A minibinder for the chi subunit of DNA polymerase III

The target is the chi subunit of DNA polymerase III from an Acidobacteriota bacterium.

Target sequence: MSSCIFHDTGAERRDPCLFGIVESALSRRERVLIYADGEARAADIDRMLWVLKQESFLPHRVMREEDRDAEIPVAIVTVEINPAQAGILIADGHCGLDFAVRFRVIHEFVTRTSPGVHQACRERYRAYRSRQVAVEHLREG

Starting design: MSRITIMLNIAEQYLKEQGLDYDVTFQRIENGILLFLLDENGEEKQAVLAYSMSDEEIREAVKKALQ

Backbone model:
Amino acid sequence: MSSCIFHDTGAERRDPCLFGIVESALSRRERVLIYADGEARAADIDRMLWVLKQESFLPHRVMREEDRDAEIPVAIVTVEINPAQAGILIADGHCGLDFAVRFRVIHEFVTRTSPGVHQACRERYRAYRSRQVAVEHLREG
Amino acid sequence: MSRITIMLNIAEQYLKEQGLDYDVTFQRIENGILLFLLDENGEEKQAVLAYSMSDEEIREAVKKALQ
């Protein structure tokens, strides 16, 4: 049974929100898959995780289809694979619904660019609800 | 099925019966949820739903939120 949380943040709060999700999951010893929208974004996330957590043990890796290493607690991918065998998905990019619902917890992002702009995410809300996934919408970020 | 999922299903069924095209999401609050109803224009309506509400009370709360 999957649950989905849409994080409704201001643009500057999106990355801190993402890293807070990672930190929280690791404090519970849970593995995380981050689905990034393209290689440039994956590299950005990788760099930011390194900078933000350099004083703690936060193993993470950008992984490609040929990489299969279940010992990595945080995997960053740009294709629909789960090499970390993670139960938590951070959908920084929009992956397919059939892939996303394989995860126990799904984190999605809505970044407000103007008041009341939720239209871009309606199709994703519907897709999750059609699968009986409860969609929580967290305001703030 | 969780209580929250049941409440979402009730709200969605009401909307379907009224022929209304809203997407339903929520945020947890003390003793219930804050229900968000999102239309095609990006407009949002809200309803406070307590976990203790009956099916009919939930439907009425949604109806009032749409007015």

The starting design is a 67-residue minibinder with no reliable modelled position on the target. All structures and outcomes here express how a predictive model sees the interface, and none comes from an experiment. Each mutant is made from, and compared with, the incumbent, the best design so far. Every residue named with a number above 100 is the target's, and the rest are the binder's.

1. Glutamine 27 to lysine, in the binder's first strand, is paired with leucine 38 to tyrosine, in the second. The mutant ranks about level with the starting design, which stays the incumbent. Neither settles into a definite position on the target, so there are no dependable contacts by which to judge the added charge or ring.

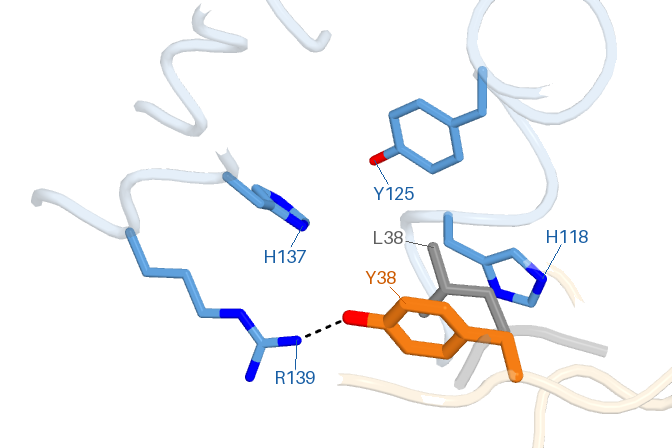
Leucine 38 to tyrosine with target His118, Tyr125, His137 and Arg139, the old side chain in gray, the new in orange and the target's residues in blue. Throughout, dashed lines are the polar contacts of just the one model drawn; the description keeps to bonds found in a majority of the models.

2. Threonine 5 to asparagine, in the first helix, comes with threonine 25 to valine, in the first strand. This mutant outperforms the start in silico and becomes the incumbent. A defined interface appears: Asn5 hydrogen-bonds to target Arg129 and the backbone of Gln132 and rests against Ala134, while Val25 lies against Tyr125, Val135 and His137. Valine replaces threonine's hydroxyl with a methyl group, which plausibly suits this largely nonpolar patch, though either substitution could be responsible.

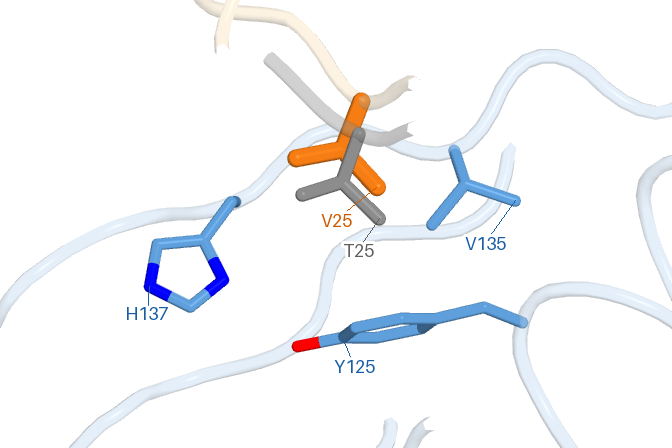
Threonine 25 to valine, with target Tyr125, Val135 and His137.

3. Glutamate 12 to arginine, in the first helix, gives a far poorer predicted binder. Glu12 forms a salt bridge with target Arg129, whereas the mutant has no trustworthy placement at all. The likely cause is that reversing the charge turns an attraction into a repulsion.

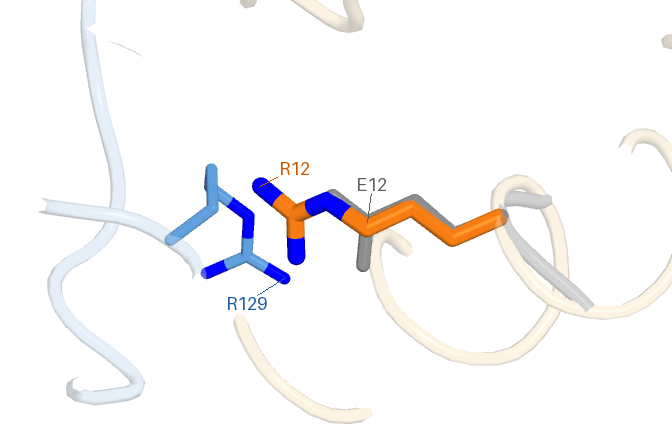
Glutamate 12 to arginine, laid onto the earlier design's pose, with target Arg129.

4. Phenylalanine 26 to histidine, in the first strand, is combined with glutamate 40 to serine, in a loop. The mutant ranks lower. In the incumbent, Phe26 lies across target Ala134, Val135 and Glu136, and its backbone hydrogen-bonds to the backbones of Val135 and His137, as neighboring strands do in a sheet. Glu40 only grazes Arg122. With both replaced, the binding mode becomes uncertain. The smaller, more polar ring at 26 is the natural suspect, but the serine may contribute.

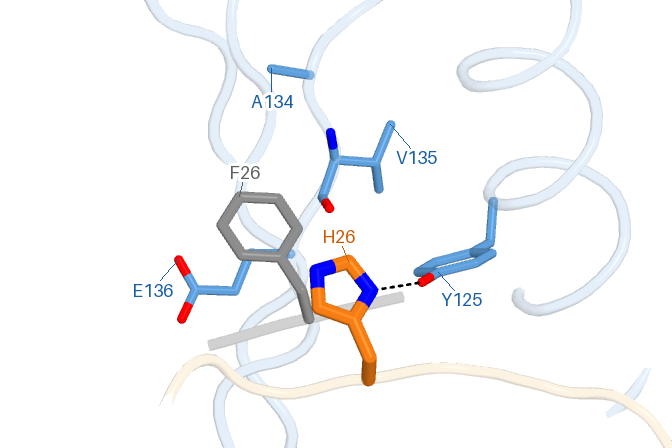
Phenylalanine 26 to histidine, with target Tyr125, Ala134, Val135 and Glu136.

5. Phenylalanine 26 to asparagine, made alone, is expected to yield a weaker binder. The model again fails to place the binder with confidence. Asparagine has the same backbone groups to offer target Val135 and His137, so the side chain evidently matters. A large hydrophobic ring probably supports the strand pairing in a way that a small amide, less inclined to form strands, cannot.

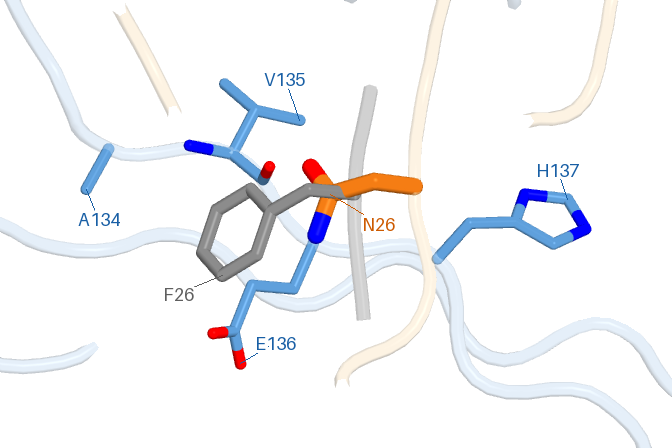
Phenylalanine 26 to asparagine, with target Ala134, Val135, Glu136 and His137.

6. Aspartate 23 to leucine, in the first strand, accompanies glutamate 44 to aspartate, in the third. The pair underperforms badly in silico. Asp23 forms salt bridges with target Arg122 and Arg126, and Glu44 forms one with Arg139, but the mutant finds no dependable position. Leucine may be too bulky beside the arginines, or the shorter acid at 44 may fall short of its partner. This mutant cannot separate the possibilities.

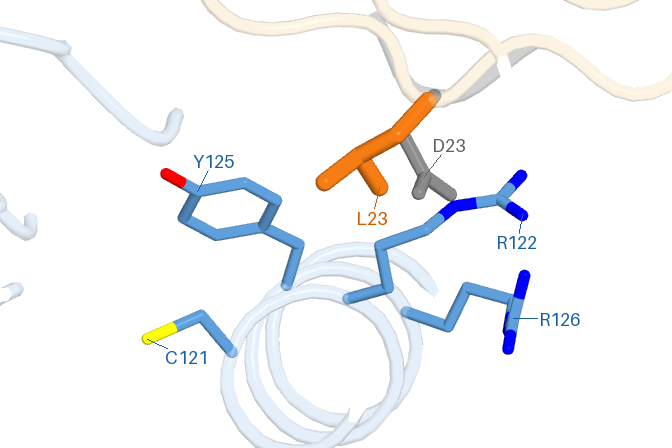
Aspartate 23 to leucine, laid onto the earlier design's pose, with target Cys121, Arg122, Tyr125 and Arg126.

7. Phenylalanine 36 to leucine, in the second strand, produces a better predicted binder and is carried forward. Phe36 only brushes target His137, and Leu36 brushes His137 and Arg139. More changes nearby: binder Gln27 leaves Leu138 and hydrogen-bonds to the backbone of His137, while binder Arg28 exchanges a hydrogen bond from its backbone to Glu136 for packing against that residue. The smaller side chain may let the first strand settle differently.

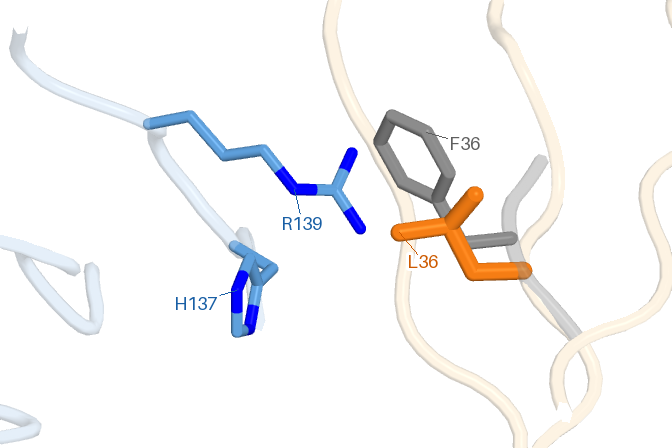
Phenylalanine 36 to leucine, with target His137 and Arg139.

8. With methionine 1 to glutamate at the amino terminus and leucine 38 to glutamate in the second strand, the design ranks lower. Position 1 loses only a faint contact with target Gln132. Leu38 rests against Tyr125 and hydrogen-bonds through its backbone to Arg122, and Glu38 gives up both for a hydrogen bond to His118. That seems a poor exchange of nonpolar packing for charge, although the substitution is not tested alone.

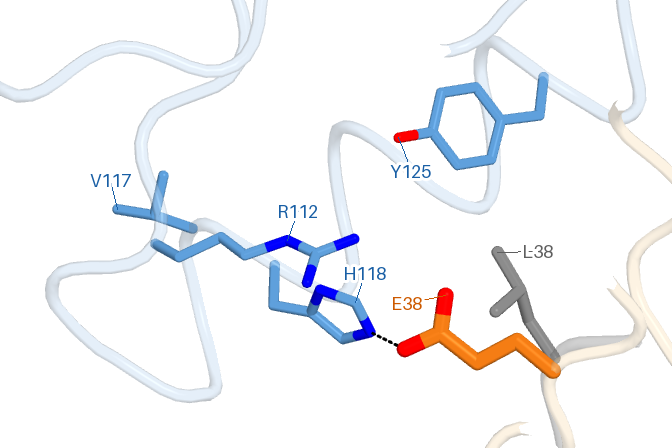
Leucine 38 to glutamate, with target Arg112, Val117, His118 and Tyr125.

9. Aspartate 23 to alanine, in the first strand, is joined by valine 48 to proline, in the third. The mutant is expected to be a much stronger binder, and both substitutions pass into the new incumbent. The salt bridges to target Arg122 and Arg126 disappear, and Ala23 simply sits against Arg122. Binder Gln27 now packs against His137 and hydrogen-bonds to its side chain in place of its backbone. Neither valine nor proline at 48 makes lasting contact with the target, so any effect there is presumably indirect.

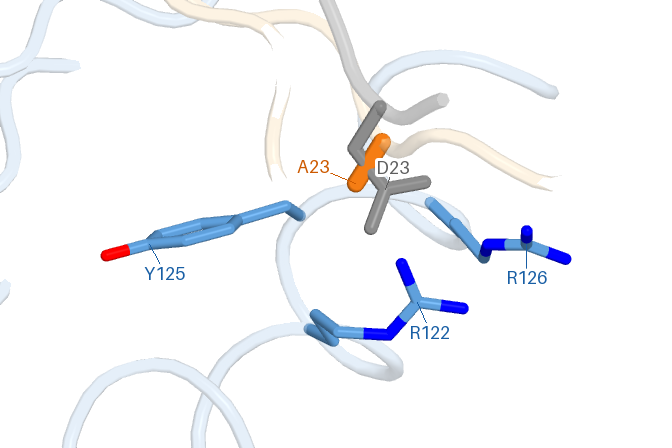
Aspartate 23 to alanine, with target Arg122, Tyr125 and Arg126.

10. Asparagine 5 to threonine restores the starting residue in the helix, while valine 25 to isoleucine enlarges a side chain of the first strand. The mutant ranks higher and takes over as incumbent. Thr5 only skims target Arg129, Gln132 and Ala134, so the hydrogen bonds of Asn5 prove dispensable here. Val25 by now touches Tyr125 and Val135, and Ile25 reaches His137 as well. Better filling of this patch is a plausible, though unisolated, source of the gain.

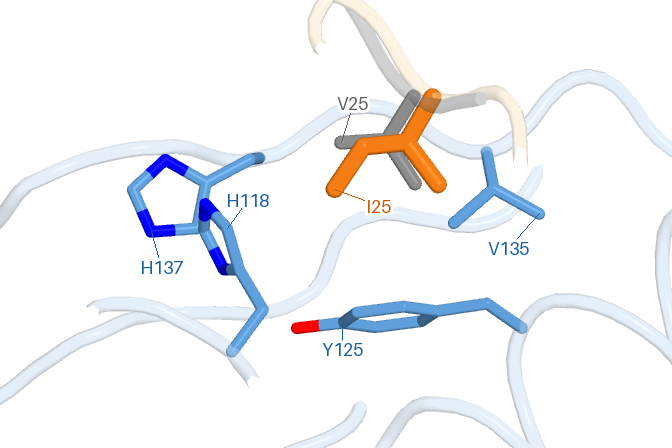
Valine 25 to isoleucine, with target His118, Tyr125, Val135 and His137.

11. Alanine 23 to aspartate, a single reversion in the first strand, underperforms in silico. Ala23, which in the incumbent lies against target Arg126, gives way to an acid that again forms salt bridges with Arg122 and Arg126. However, the backbone of binder Asp21 loses its hydrogen bond to Arg122. Alanine is thus preferred in its own right, perhaps because the bridges do not repay the cost of stripping water from the acid and disturbing its neighbor.

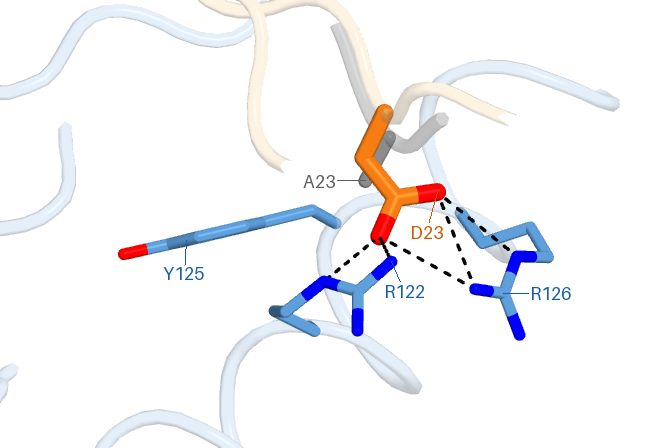
Alanine 23 to aspartate, with target Arg122, Tyr125 and Arg126.

12. Aspartate 21 to tryptophan, in the loop before the first strand, together with isoleucine 25 to leucine, leaves the ranking essentially unchanged, and the incumbent stands. Trp21 keeps the backbone hydrogen bond to target Arg122 but forfeits the salt bridges to Arg122 and Arg126. Leu25 touches Tyr125 and Val135 but misses His137. New packing, of binder Glu12 against Arg129, Ala23 against Tyr125 and Leu38 against Arg122, may offset these losses.

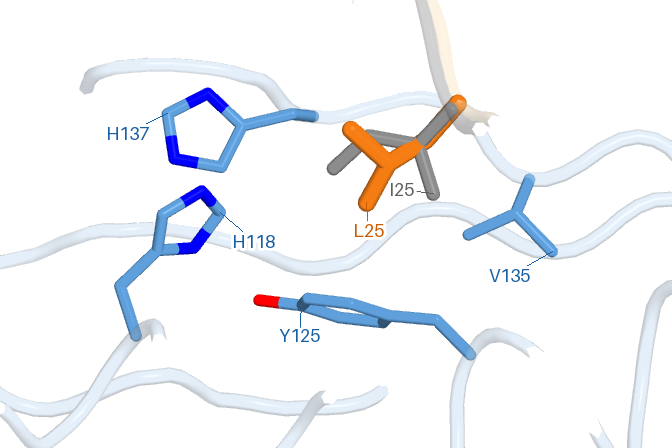
Isoleucine 25 to leucine, with target His118, Tyr125, Val135 and His137.

13. Aspartate 21 to tyrosine, in the same loop, and glycine 42 to tyrosine, in the third strand, make a poorer predicted binder. Tyr21 likewise keeps the backbone hydrogen bond and loses the salt bridges, and binder Glu12 and Ala23 gain the same packing as before. Position 42 trades a light touch on target Gln119 for one on His118. Since a ring at 21 is tolerated in the previous mutant, losing glycine's backbone freedom may be the cost, but the contacts do not settle this.

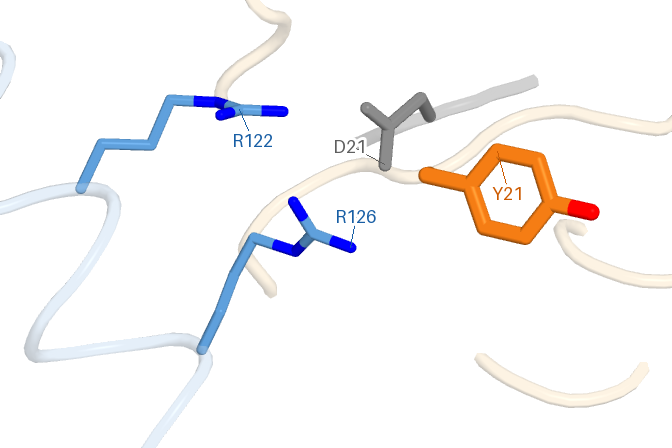
Aspartate 21 to tyrosine, with target Arg122 and Arg126.

14. Isoleucine 25 to threonine and phenylalanine 26 to tyrosine alter adjacent residues of the first strand. The mutant ranks far lower. Tyr26 preserves the packing and backbone pairing of phenylalanine. Thr25 still meets target Tyr125 and His137, but replaces packing against Val135 with a hydrogen bond to its backbone. Binder Gln27 loses its hydrogen bond to His137, while Ala23 gains contact with Arg122. Suspicion falls on the polar residue at 25, also present in the starting design, though the tyrosine is not cleared.

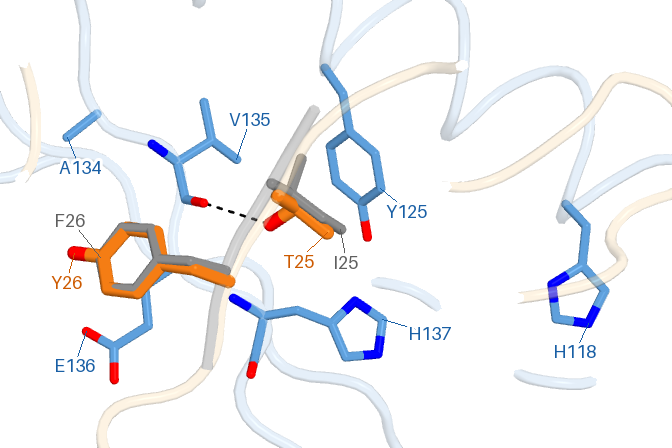
Isoleucine 25 to threonine and phenylalanine 26 to tyrosine, with target Tyr125, Ala134, Val135, Glu136 and His137.

15. Asparagine 9 to tryptophan, in the first helix, is made with valine 24 to glutamine, in the first strand. The result is expected to be a much weaker binder. Asn9 hydrogen-bonds to target Arg129 and Gln132, whereas Trp9 merely grazes Arg129. Gln24 adds only a slight touch on Val135 to valine's marginal contact with Arg129, and binder Leu36 loses its packing against His137. The lost hydrogen bonds are a likely cause, but replacing valine could also unsettle the strand.

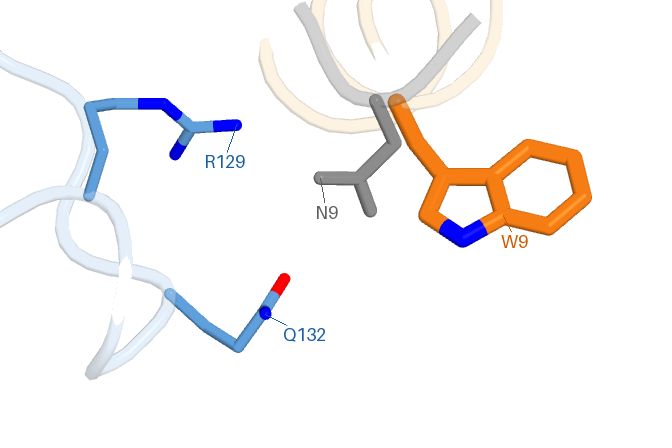
Asparagine 9 to tryptophan, with target Arg129 and Gln132.

16. Asparagine 9 to glutamine, in the helix, and glutamate 40 to glutamine, in a loop, underperform by a wide margin in silico. Gln9 keeps the hydrogen bond to target Gln132 but loses the one to Arg129. Position 40 exchanges a faint contact with Arg122 for a hydrogen bond from its backbone to Gln119. Both replacements of Asn9 break the bond to Arg129, suggesting that its exact reach matters, although removing an acid near Arg122 may also hurt.

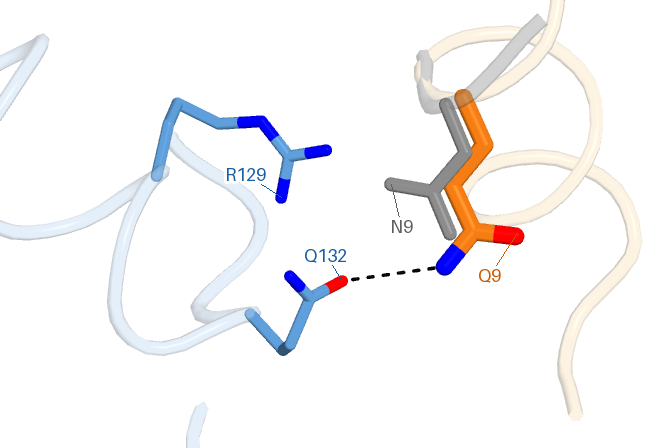
Asparagine 9 to glutamine, with target Arg129 and Gln132.

The best design overall is mutant 10, which ranks far above the start and has a confidently predicted interface. Its net substitutions are aspartate 23 to alanine, threonine 25 to isoleucine, phenylalanine 36 to leucine and valine 48 to proline.

Final design: MSRITIMLNIAEQYLKEQGLDYAVIFQRIENGILLLLLDENGEEKQAPLAYSMSDEEIREAVKKALQ

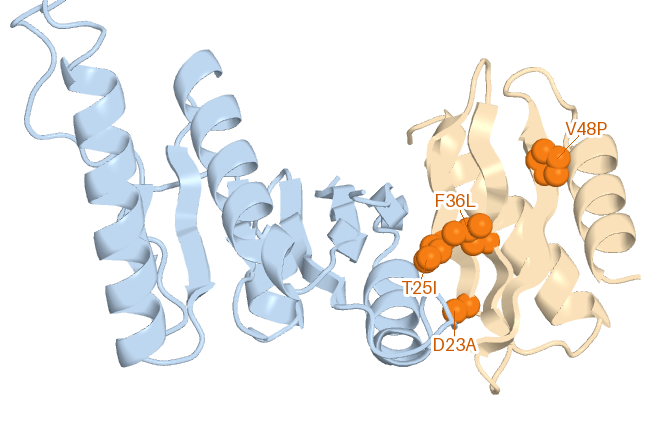
The whole final complex, with the target in pale blue, the binder in pale orange and side chains that differ from the start as orange spheres.

The predictions favor a binder that pairs a strand with the target's Val135 to His137 and covers the adjoining helix. Position 26 carries the pairing and does best as phenylalanine. Position 25 suits an aliphatic side chain, with isoleucine spanning Tyr125, Val135 and His137. Leucines at 8, 36 and 38 add packing against Ala134 and Arg129, His137, and Tyr125, respectively.

Around this center, the favored design makes well-placed polar contacts. Binder Glu12 and Asn9 hold Arg129, Gln27 bonds to His137, and Arg28 pairs with Glu136. The backbones of binder residues 21, 38 and 39 bond to Arg122, and that of Asn41 to Gln119. The salt bridges of Asp21 appear replaceable, and at 23 small, neutral alanine is preferred to aspartate despite the neighboring arginines.

Single substitutions argue against a positive charge at 12, asparagine at 26, aspartate at 23 and phenylalanine at 36. Paired substitutions argue, less firmly, against threonine at 25, glutamate at 38 and larger side chains at 9.